Interviewer: The binder covers a surface made mostly of beta strands on a DUF2344 domain-containing protein from Coriobacteriia.

The target sequence is MSGARPQPWGDAKPQDLSFIKELPRLRVEYAKGDRLAFLGHLEVLETINRCIRRAQLPFSIGNGFARRMRIQFSQALPVGASSVCEYFDLRLSEEVPVDEVLVSLRAATPLALAPSRATYVDGRAPALESWLTRSCWKVLVLDCAVGASELSGRIGAVRDAGVMEYLRGDKKKSIDVSGALVSWECADVEDGVALALDTRSSNAGALRPQLLIDHALAGAAGEARGYDCLKVCRTSQAHEDANSGLLVNPL

The starting nanobody is EVQVVESGGGLVQPGGSLRLSCAASGFDIFFVLYSTGWYRQAPGNQHERVAIISSRGNAKYPDSVKGRFTISRDNAKNTGYLQMNSLKSEDTAVYYCATSLLGRYAPAFTYWGQGTQVTVSS

In silico complex, binder last:
């Protein structure tokens, strides 16, 4: 089973939006399990593409001469992280019952990328990558150099500084942590510190949990990074409505 | 997989008591970071939150149940509880447990149970 279950009285869902006539647009939720956590985003895209072909789904081909499948994906998961809530939208040439699609896709897809849920959405729905802007994360900081209370304070200090700088190759990059880190909470656990993060992404970038923790723990163990291992899992993604602040489930 | 399941509902006379349980599974070591809430809905009515307890143990109640309902949690058993005393016919509803990371009860961040019926009648 996938992540969060819908509210009993109904959620605001993508299908509650305006209807228009276009080729069917199928939204699929899939996992990225620990066994494939280090598989890069491009390799995930290629694997899903092959699985859709193997499942023999009636996908639509674009107008370009490359004859590409009409598919789009939610924002890339950082390499090394797992997730229960990744998404792609696929254009089909004809509508197929969702339960049949899921059976076919699951049979054709490695368990570590297993599809969990699917639904048809409005063909005019916004692009997934720009539409899903809020994420929730579970992080286990194994053998953390500091306890939960101190880690929380250090995270707060990073957020209060406003901007976090980091290197990507030779290039100095920055991210607005004050805008990107919505909330967090830490708790002491037997093997270290358990951490929850609520993040907001934008065109300027997305806050990677590992970068945040590395900055927060700078100096906590001398020149060491301050922990043994970091287990990161994305537990949910949502659209944040600009006017109401309402969080809308992708399915 | 991550789930919450309610239990403890049933038929009770006015003035009686019931204790609802919210058993969480699949949360592993992280349950400690979740808040737990109880909601109810009677036929034809809007849903109502009747209790919420934060990850740190702080509880809040609306006036309709304050003093009669007590929410608690047991992190060792990954379970939340709602003790309902001095029950009234107005308390008749389906009761739902919800757990939410960071206390955010938006649909995207919340796990809901399937509900348990509570009926208060003579």
């Amino acid at each position: 089973m996938s992540g969060a279950r819908p509210q009993p009285w109904g959620d605001a869902k993508p299908q509650d939006l305006s209807f228009i006539k276009e080729l069917p647009r199928l939204r699929v939720e899939y996992a990225k399990g620990d066994r494939l956590a280090f598989l890069g985003h491009l390799e995930v895209l290629e694997t899903i593409n092959r699985c859709i072909r193997r499942a023999q789904l009636p996908f639509s081909i674009g107008n370009g001469f490359a004859r590409r499948m009409r598919i789009q994906f939610s924002q890339a998961l950082p390499v090394g992280a797992s997730s229960v809530c990744e998404y792609f939208d696929l254009r089909l040439s004809e509508e197929v019952p969702v339960d049949e699609v899921l059976v076919s896709l699951r049979a054709a897809t490695p368990l570590a990328l297993a599809p969990s849920r699917a639904t048809y959405v409005d063909g005019r729905a916004p692009a997934l990558e720009s539409w899903l802007t809020r994420s929730c994360w579970k992080v286990l900081v194994l053998d953390c150099a500091v306890g939960a209370s101190e880690l929380s304070g250090r995270i707060g200090a990073v957020r209060d500084a406003g901007v976090m700088e980091y290197l990507r190759g030779d290039k100095k990059k920055s991210i607005d942590v004050s805008g990107a880190l919505v909330s967090w909470e830490c708790a002491d656990v037997e093997d270290g510190v358990a951490l929850a993060l609520d993040t907001r992404s934008s065109n300027a970038g997305a806050l990677r949990p590992q970068l945040l923790i590395d900055h927060a723990l700078a100096g906590a163990a001398g020149e060491a990074r301050g922990y043994d291992c970091l287990k990161v899992c994305r537990t949910s993604q949502a659209h944040e409505d600009a006017n109401s602040g309402l969080l809308v489930n992708p399915l | 997989e991550v789930q919450v399941v309610e239990s403890g509902g049933g038929l009770v006379q006015p003035g009686g008591s019931l204790r609802l349980s919210c058993a969480a599974s699949g949360f592993d070591i992280f349950f400690v970071l979740y808040s737990t809430g109880w909601y109810r809905q009677a036929p034809g009515n809007q849903h109502e939150r009747v209790a919420i307890i934060s990850s740190r143990g702080n509880a809040k109640y609306p006036d309709s149940v304050k003093g009669r309902f007590t929410i608690s949690r047991d992190n060792a058993k990954n379970t939340g509880y709602l003790q309902m005393n001095s029950l009234k016919s107005e308390d008749t509803a389906v009761y739902y447990c919800a757990t939410s990371l960071l206390g955010r009860y938006a649909p995207a961040f919340t796990y809901w149970g399937q509900g348990t019926q509570v009926t208060v009648s003579s």

How do the two meet?

Designer: Every structure and outcome here is a prediction, and none rests on a binding measurement. Numbering runs sequentially along each chain, without an antibody scheme. In the binder's CDR1 loop, Phe30 lies against target Lys138, Val139, Leu140 and Ala194, while Leu33 covers the strands around target Ala187 and Ala196. Arg56 in CDR2 forms a salt bridge with target Glu185, and CDR3 spreads from target Trp184 across Cys136 to Leu247.

Interviewer: What does changing Ile29 to Trp in CDR1 do?

Designer: The variant is predicted to bind more weakly, so the start remains the working design. Isoleucine rests on target Val189, whereas tryptophan lies against Leu140 and Ala194. A backbone hydrogen bond from binder Ala108 to target Ser236 also disappears, suggesting that the bulky ring disturbs how the nanobody sits.

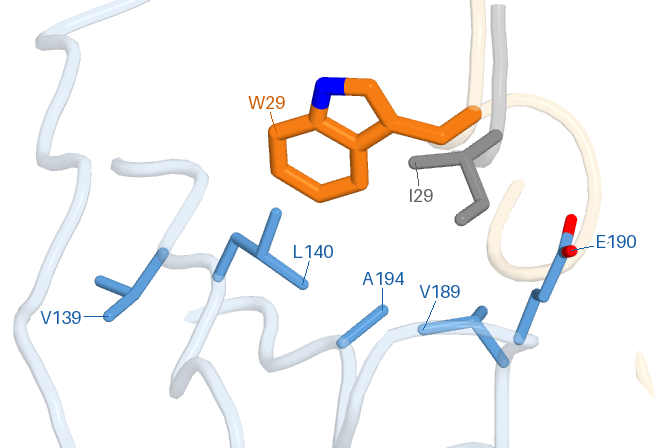
Ile29 to Trp near target Leu140, Val189 and Ala194, with the old side chain gray, the new one orange and target residues blue. The close-ups each come from a single predicted structure, whose polar contacts are dashed; a bond that most other predictions lack is treated as absent in the text.

Interviewer: And Arg104 to Glu, in CDR3?

Designer: Predicted affinity is about the same, and arginine stays. It sits near target Arg134, another positive charge, so a reversal might relieve repulsion. But glutamate finds no lasting partner, which may be why nothing is gained.

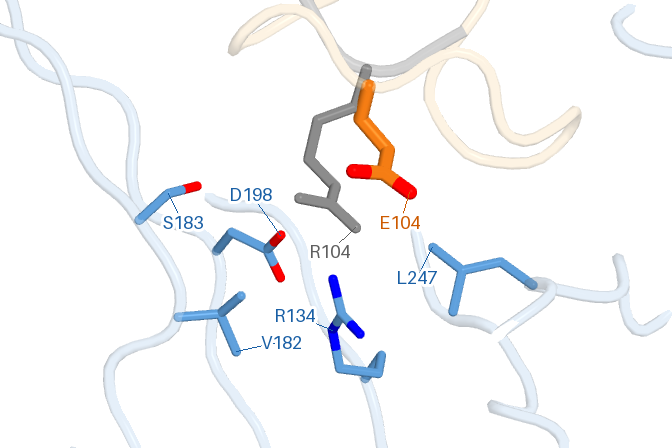
Arg104 to Glu, with target Arg134, Ser183 and Asp198.

Interviewer: Suppose Arg104 to Glu comes with Val32 to Asn, Leu33 to Phe and Leu102 to Phe.

Designer: Predicted affinity is lower, and the set is dropped. The nanobody adopts a different pose. Binder residue 32 leaves target Ala187 to hydrogen-bond with the Leu247 backbone, residue 33 moves from the Ala194 region toward Cys136 and Leu247, and residue 102 leaves Trp184 for the area around Trp137 and Lys138. The larger rings may not fit the original arrangement together, though no single mutation can be blamed.

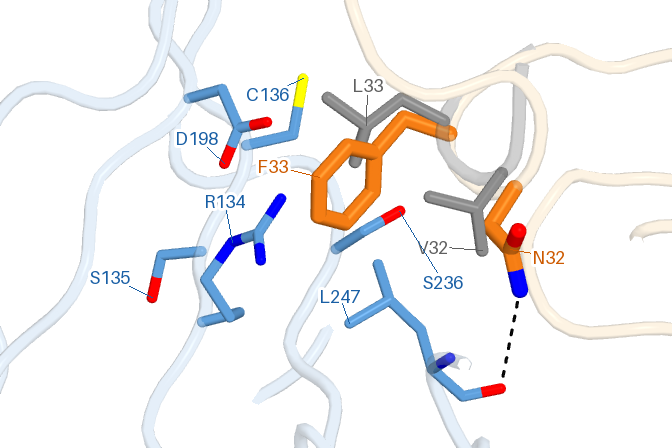
Leu33 to Phe and Val32 to Asn near target Cys136, Asp198 and Leu247, with the old binder laid onto the new pose.

Interviewer: What about Ser55 to Val, Leu101 to Pro and Ala108 to Ser?

Designer: This variant is predicted to bind far more weakly and cannot be placed reliably on the target. In the working design, Ser55 hydrogen-bonds to target Glu185, Leu101 touches target Cys136 and Ala196, and the Ala108 backbone bonds to target Ser236 and Asn249. Valine lacks serine's hydroxyl and proline restricts the backbone, so either could contribute.

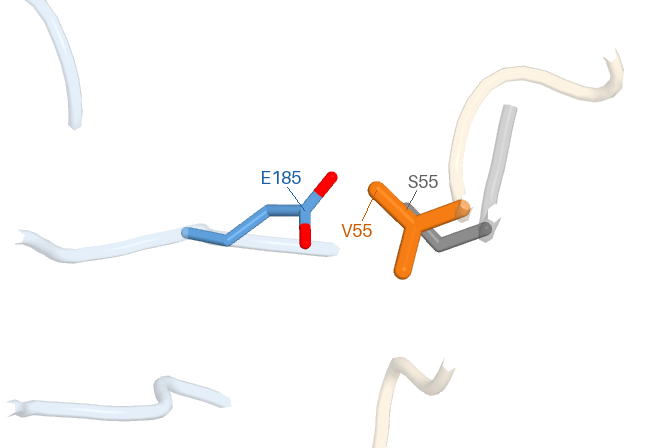
Ser55 to Val beside target Glu185, with the variant laid onto the earlier pose.

Interviewer: How does Ile29 to Pro fare?

Designer: It is predicted to bind more tightly and becomes the working design. Proline keeps the contact with target Val189 and adds Leu140. Its compact ring seems to suit this nonpolar patch, reaching both residues where tryptophan gives one up. It may also steady CDR1.

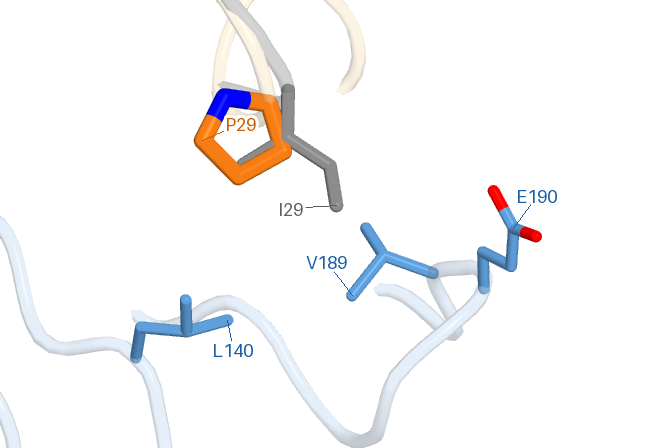
Ile29 to Pro, with target Leu140 and Val189.

Interviewer: Now take Val32 to Asn, Arg104 to Glu, Pro107 to Gly and Phe109 to Met.

Designer: Predicted affinity hardly moves, so none is kept. The pose shifts, and Met109 loses the phenylalanine's contacts with target Cys136, Ser236 and Leu247. Binder Asn32 only grazes target Ala187, Pro29 lets go of target Leu140, and Leu101 trades target Cys136 for Lys138. The contacts do not explain why these losses cost so little.

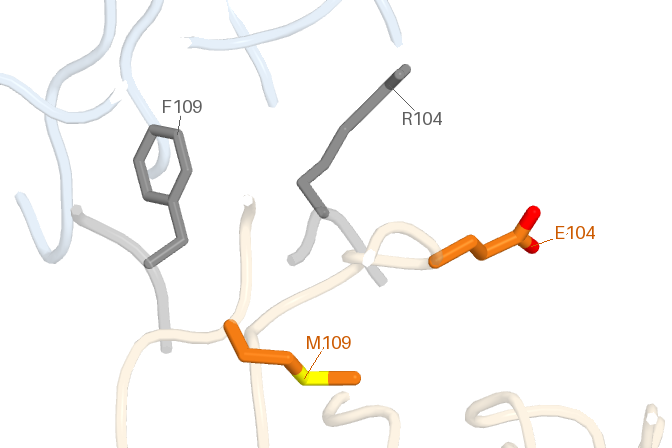
Phe109 to Met and Arg104 to Glu, with the old binder laid onto the new pose.

Interviewer: What happens with Pro107 to Ile, Phe109 to Met and Thr110 to Arg, all in CDR3?

Designer: Predicted affinity is higher, and all three enter the working design. Thr110 has no stable partner, but in the shifted pose Arg110 forms a salt bridge with target Glu29, despite the target's positive Arg117 nearby. Binder Leu101 also gains target Lys138, while Ile107 and Met109 make no lasting contact. The new charge pair is a plausible cause, although this variant does not isolate it.

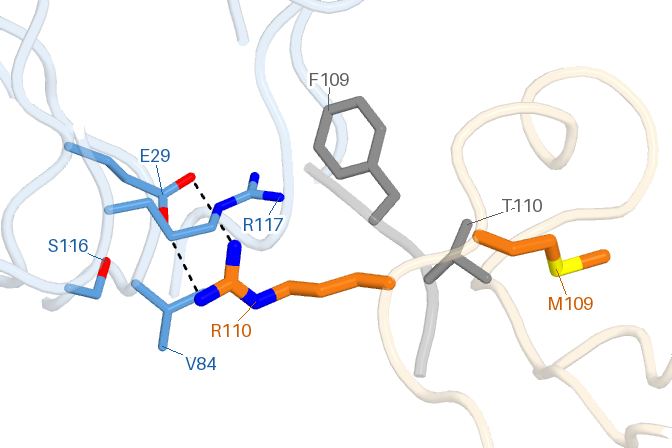
Phe109 to Met and Thr110 to Arg near target Glu29 and Arg117, with the old binder laid onto the new pose.

Interviewer: And Val32 to Leu, Ser55 to Tyr and Tyr105 to Gln?

Designer: Predicted affinity is far lower, with no dependable pose, so the working design stands. There, Val32 rests on target Ala187 and Ser55 bonds to target Glu185, while Tyr105 has no regular partner. Larger side chains at the two contacting positions may crowd that strand.

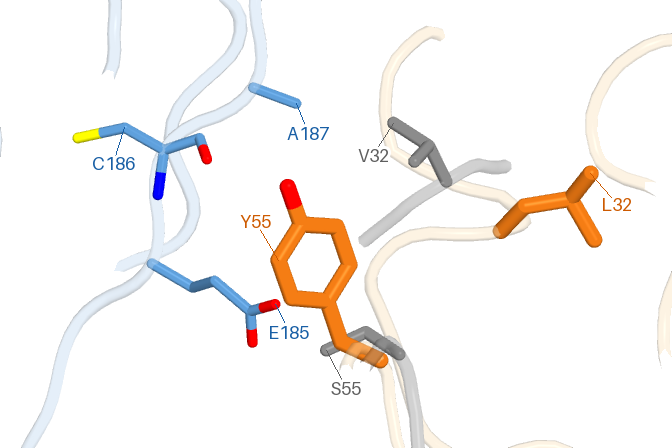
Ser55 to Tyr and Val32 to Leu near target Glu185 and Ala187, with the variant laid onto the earlier pose.

Interviewer: What of Phe30 to Glu, Arg56 to Gln and Arg110 to Lys?

Designer: The variant is predicted to bind much more weakly, and its placement is uncertain. Glutamate puts a charge where the phenyl ring covers a largely nonpolar patch around target Leu140. Glutamine cannot keep the salt bridge to target Glu185, while lysine at least preserves the charge that pairs with Glu29. The first two look costlier, but that is chemical inference.

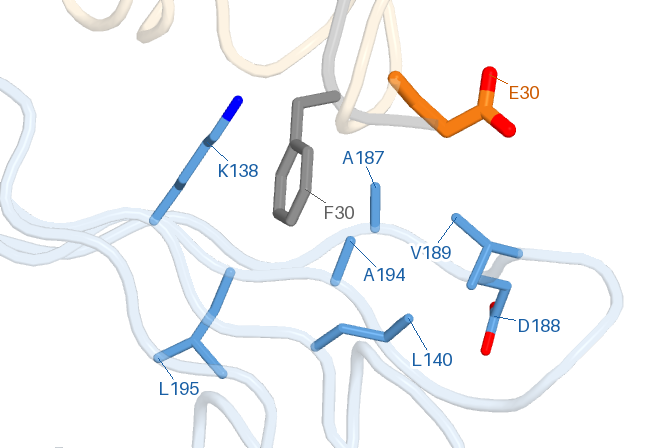
Phe30 to Glu, with target Lys138, Leu140 and Ala194.

Interviewer: What does Pro29 to Asn do alone?

Designer: Predicted affinity is much lower, and proline stays. No reliable pose emerges. A polar amide is probably a poor substitute for the ring against target Leu140 and Val189, and the loop also loses proline's constraint.

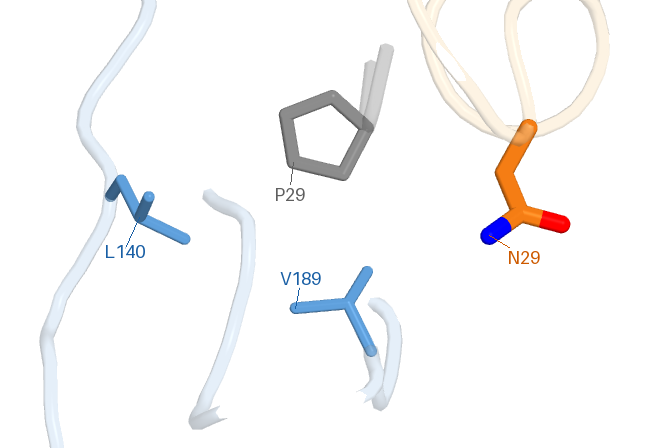
Pro29 to Asn near target Leu140 and Val189, with the variant laid onto the earlier pose.

Interviewer: How about Pro29 to Val, Phe30 to Ser and Leu33 to Ile?

Designer: Together they give a variant predicted to bind far more weakly, without a convincing pose, and it is set aside. All three original residues belong to CDR1's hydrophobic contact with the surface around target Leu140 and Ala194. Small, polar serine could leave much of that uncovered, though its effect cannot be separated from the others.

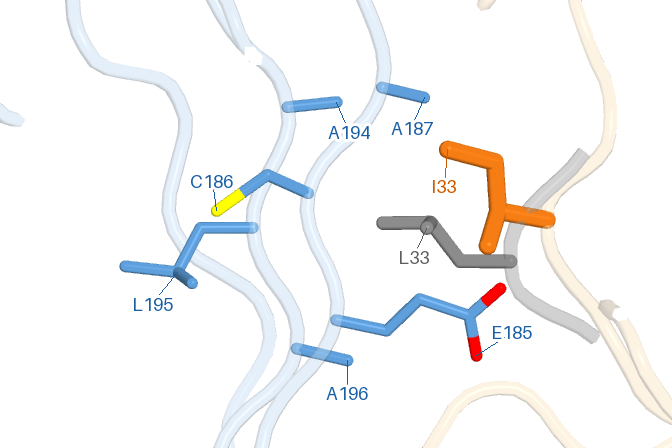
Leu33 to Ile near target Ala187, Ala194 and Ala196, with the variant laid onto the earlier pose.

Interviewer: In CDR3, what follows from Tyr105 to Asn, Arg110 to Asp and Tyr111 to Leu?

Designer: Predicted affinity is essentially unchanged, and the working design stays. The salt bridge to target Glu29 goes, as does a faint touch on Val84. As the pose shifts, however, Asn105 hydrogen-bonds to the backbone of target Leu247, and binder Arg104 gains target Cys136, Asp198 and Ser236. Gains and losses may cancel.

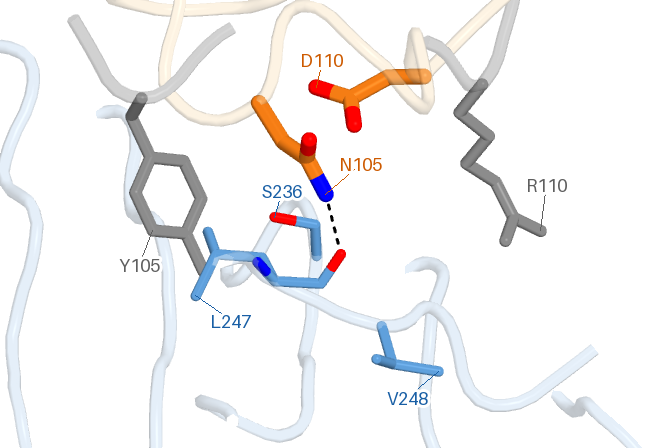
Tyr105 to Asn and Arg110 to Asp, with target Ser236 and Leu247 and the old binder laid onto the new pose.

Interviewer: Consider Pro29 to Ile, Val32 to Ser, Ile107 to Pro and Arg110 to Ile.

Designer: Far lower predicted affinity, with no trustworthy pose, rules out this set. It removes the proline against target Leu140, the valine against Ala187 and the charge paired with Glu29. The starting binder holds a pose with Ile29 and Pro107, so the other two mutations, or the combination, seem likelier causes.

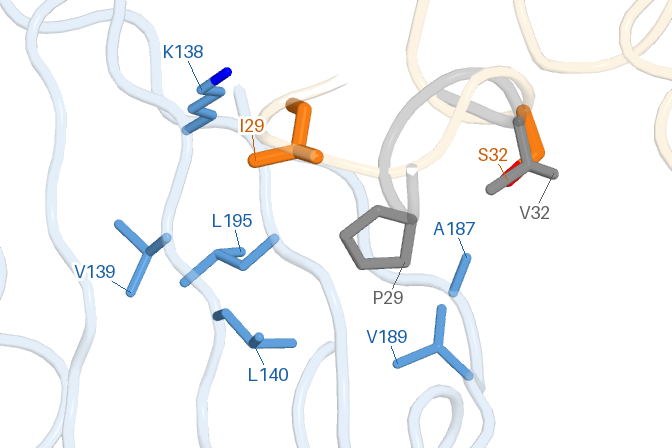
Pro29 to Ile and Val32 to Ser near target Leu140, Ala187 and Val189, with the variant laid onto the earlier pose.

Interviewer: And Leu33 to Ile, Leu102 to Phe, Ile107 to Pro and Met109 to Phe?

Designer: This variant is predicted to bind more tightly and becomes the working design. With a shift in pose, Phe102 keeps the leucine's contacts, including target Cys136, Trp184 and Ala196, and adds Ser183. Ile33 covers a narrower stretch, target Ala194 to Ala196, and binder Arg104 gains contact with target Cys136 and Leu247. Pro107 and Phe109 have no steady partners. Ile33 and Phe102 each also appear in a variant with lower predicted affinity, so the accompanying residues seem to matter.

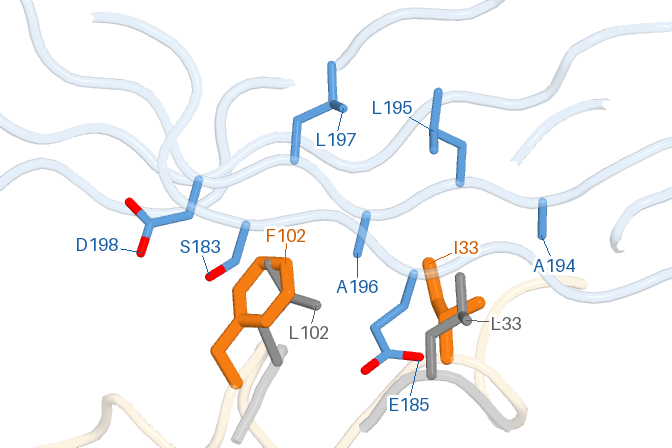
Leu102 to Phe and Leu33 to Ile, with target Ser183, Glu185, Ala194 and Ala196.

Interviewer: What about Phe102 to Leu, Arg104 to Glu and Phe109 to Met?

Designer: Predicted affinity is lower, so none is carried forward. Leu102 loses target Cys136, Ser183 and Glu185. Arg104 by now has a salt bridge to target Asp198 and a hydrogen bond to Ser236, and glutamate keeps neither. Residue 109 has no lasting contact either way. The charge reversal makes little difference in the starting design but may matter in this pose, as may losing the ring at 102.

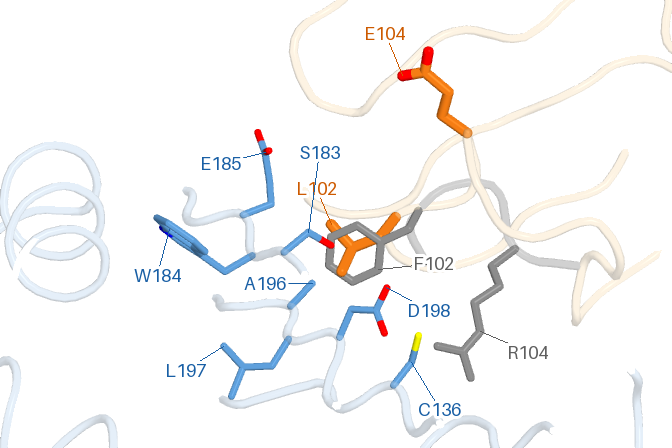
Phe102 to Leu and Arg104 to Glu, with target Cys136, Ser183, Trp184 and Asp198.

Interviewer: What does Gly103 to Ala do?

Designer: Predicted affinity stays level, and glycine is retained. Neither residue engages the target steadily from this CDR3 position. Binder Arg104 loses its contact with target Cys136, apparently at little cost.

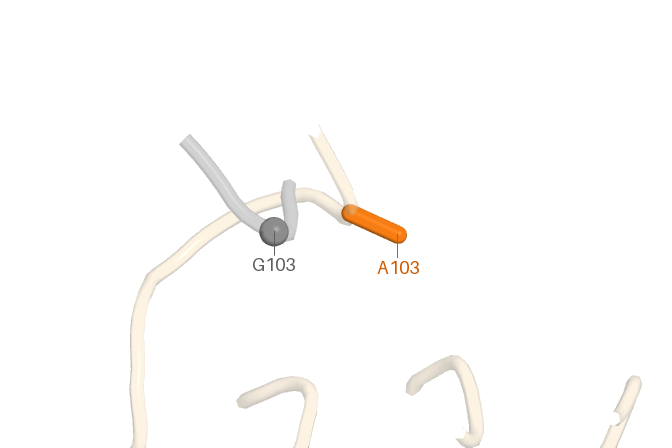
Gly103 to Ala in the binder.

Interviewer: Which design comes out best overall?

Designer: The current working design, which is predicted to bind far more tightly than the start. It carries Ile29 to Pro, Leu33 to Ile, Leu102 to Phe and Thr110 to Arg.

Its sequence is EVQVVESGGGLVQPGGSLRLSCAASGFDPFFVIYSTGWYRQAPGNQHERVAIISSRGNAKYPDSVKGRFTISRDNAKNTGYLQMNSLKSEDTAVYYCATSLFGRYAPAFRYWGQGTQVTVSS

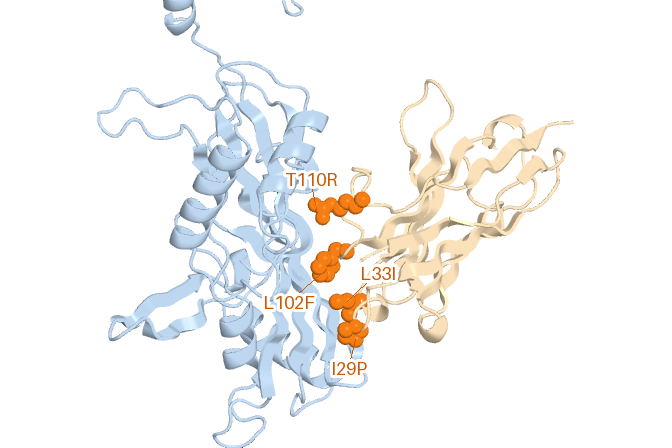
The whole final complex, with the target pale blue, the binder pale orange and side chains that differ from the start as orange spheres.

Interviewer: So what does this target want from a binder?

Designer: The predictions favor hydrophobic cover across its strands. In CDR1, that means compact Pro29 against target Leu140 and Val189, aromatic Phe30 beside it, and aliphatic Val32 and Ile33 over target Ala187 and Ala194 to Ala196. In CDR3, Leu101 and aromatic Phe102 cover the area around target Cys136 and Ala196. Around this core, binder Arg56, Arg104 and Arg110 pair with target Glu185, Asp198 and Glu29 respectively, although the Glu29 pair appears replaceable by other contacts.

They disfavor tryptophan or asparagine at binder position 29, where single mutations give the clearest evidence. Less certainly, since those mutations come in groups, they argue against polar residues at 30, larger side chains at 55, losing the charge at 56 and proline at 101.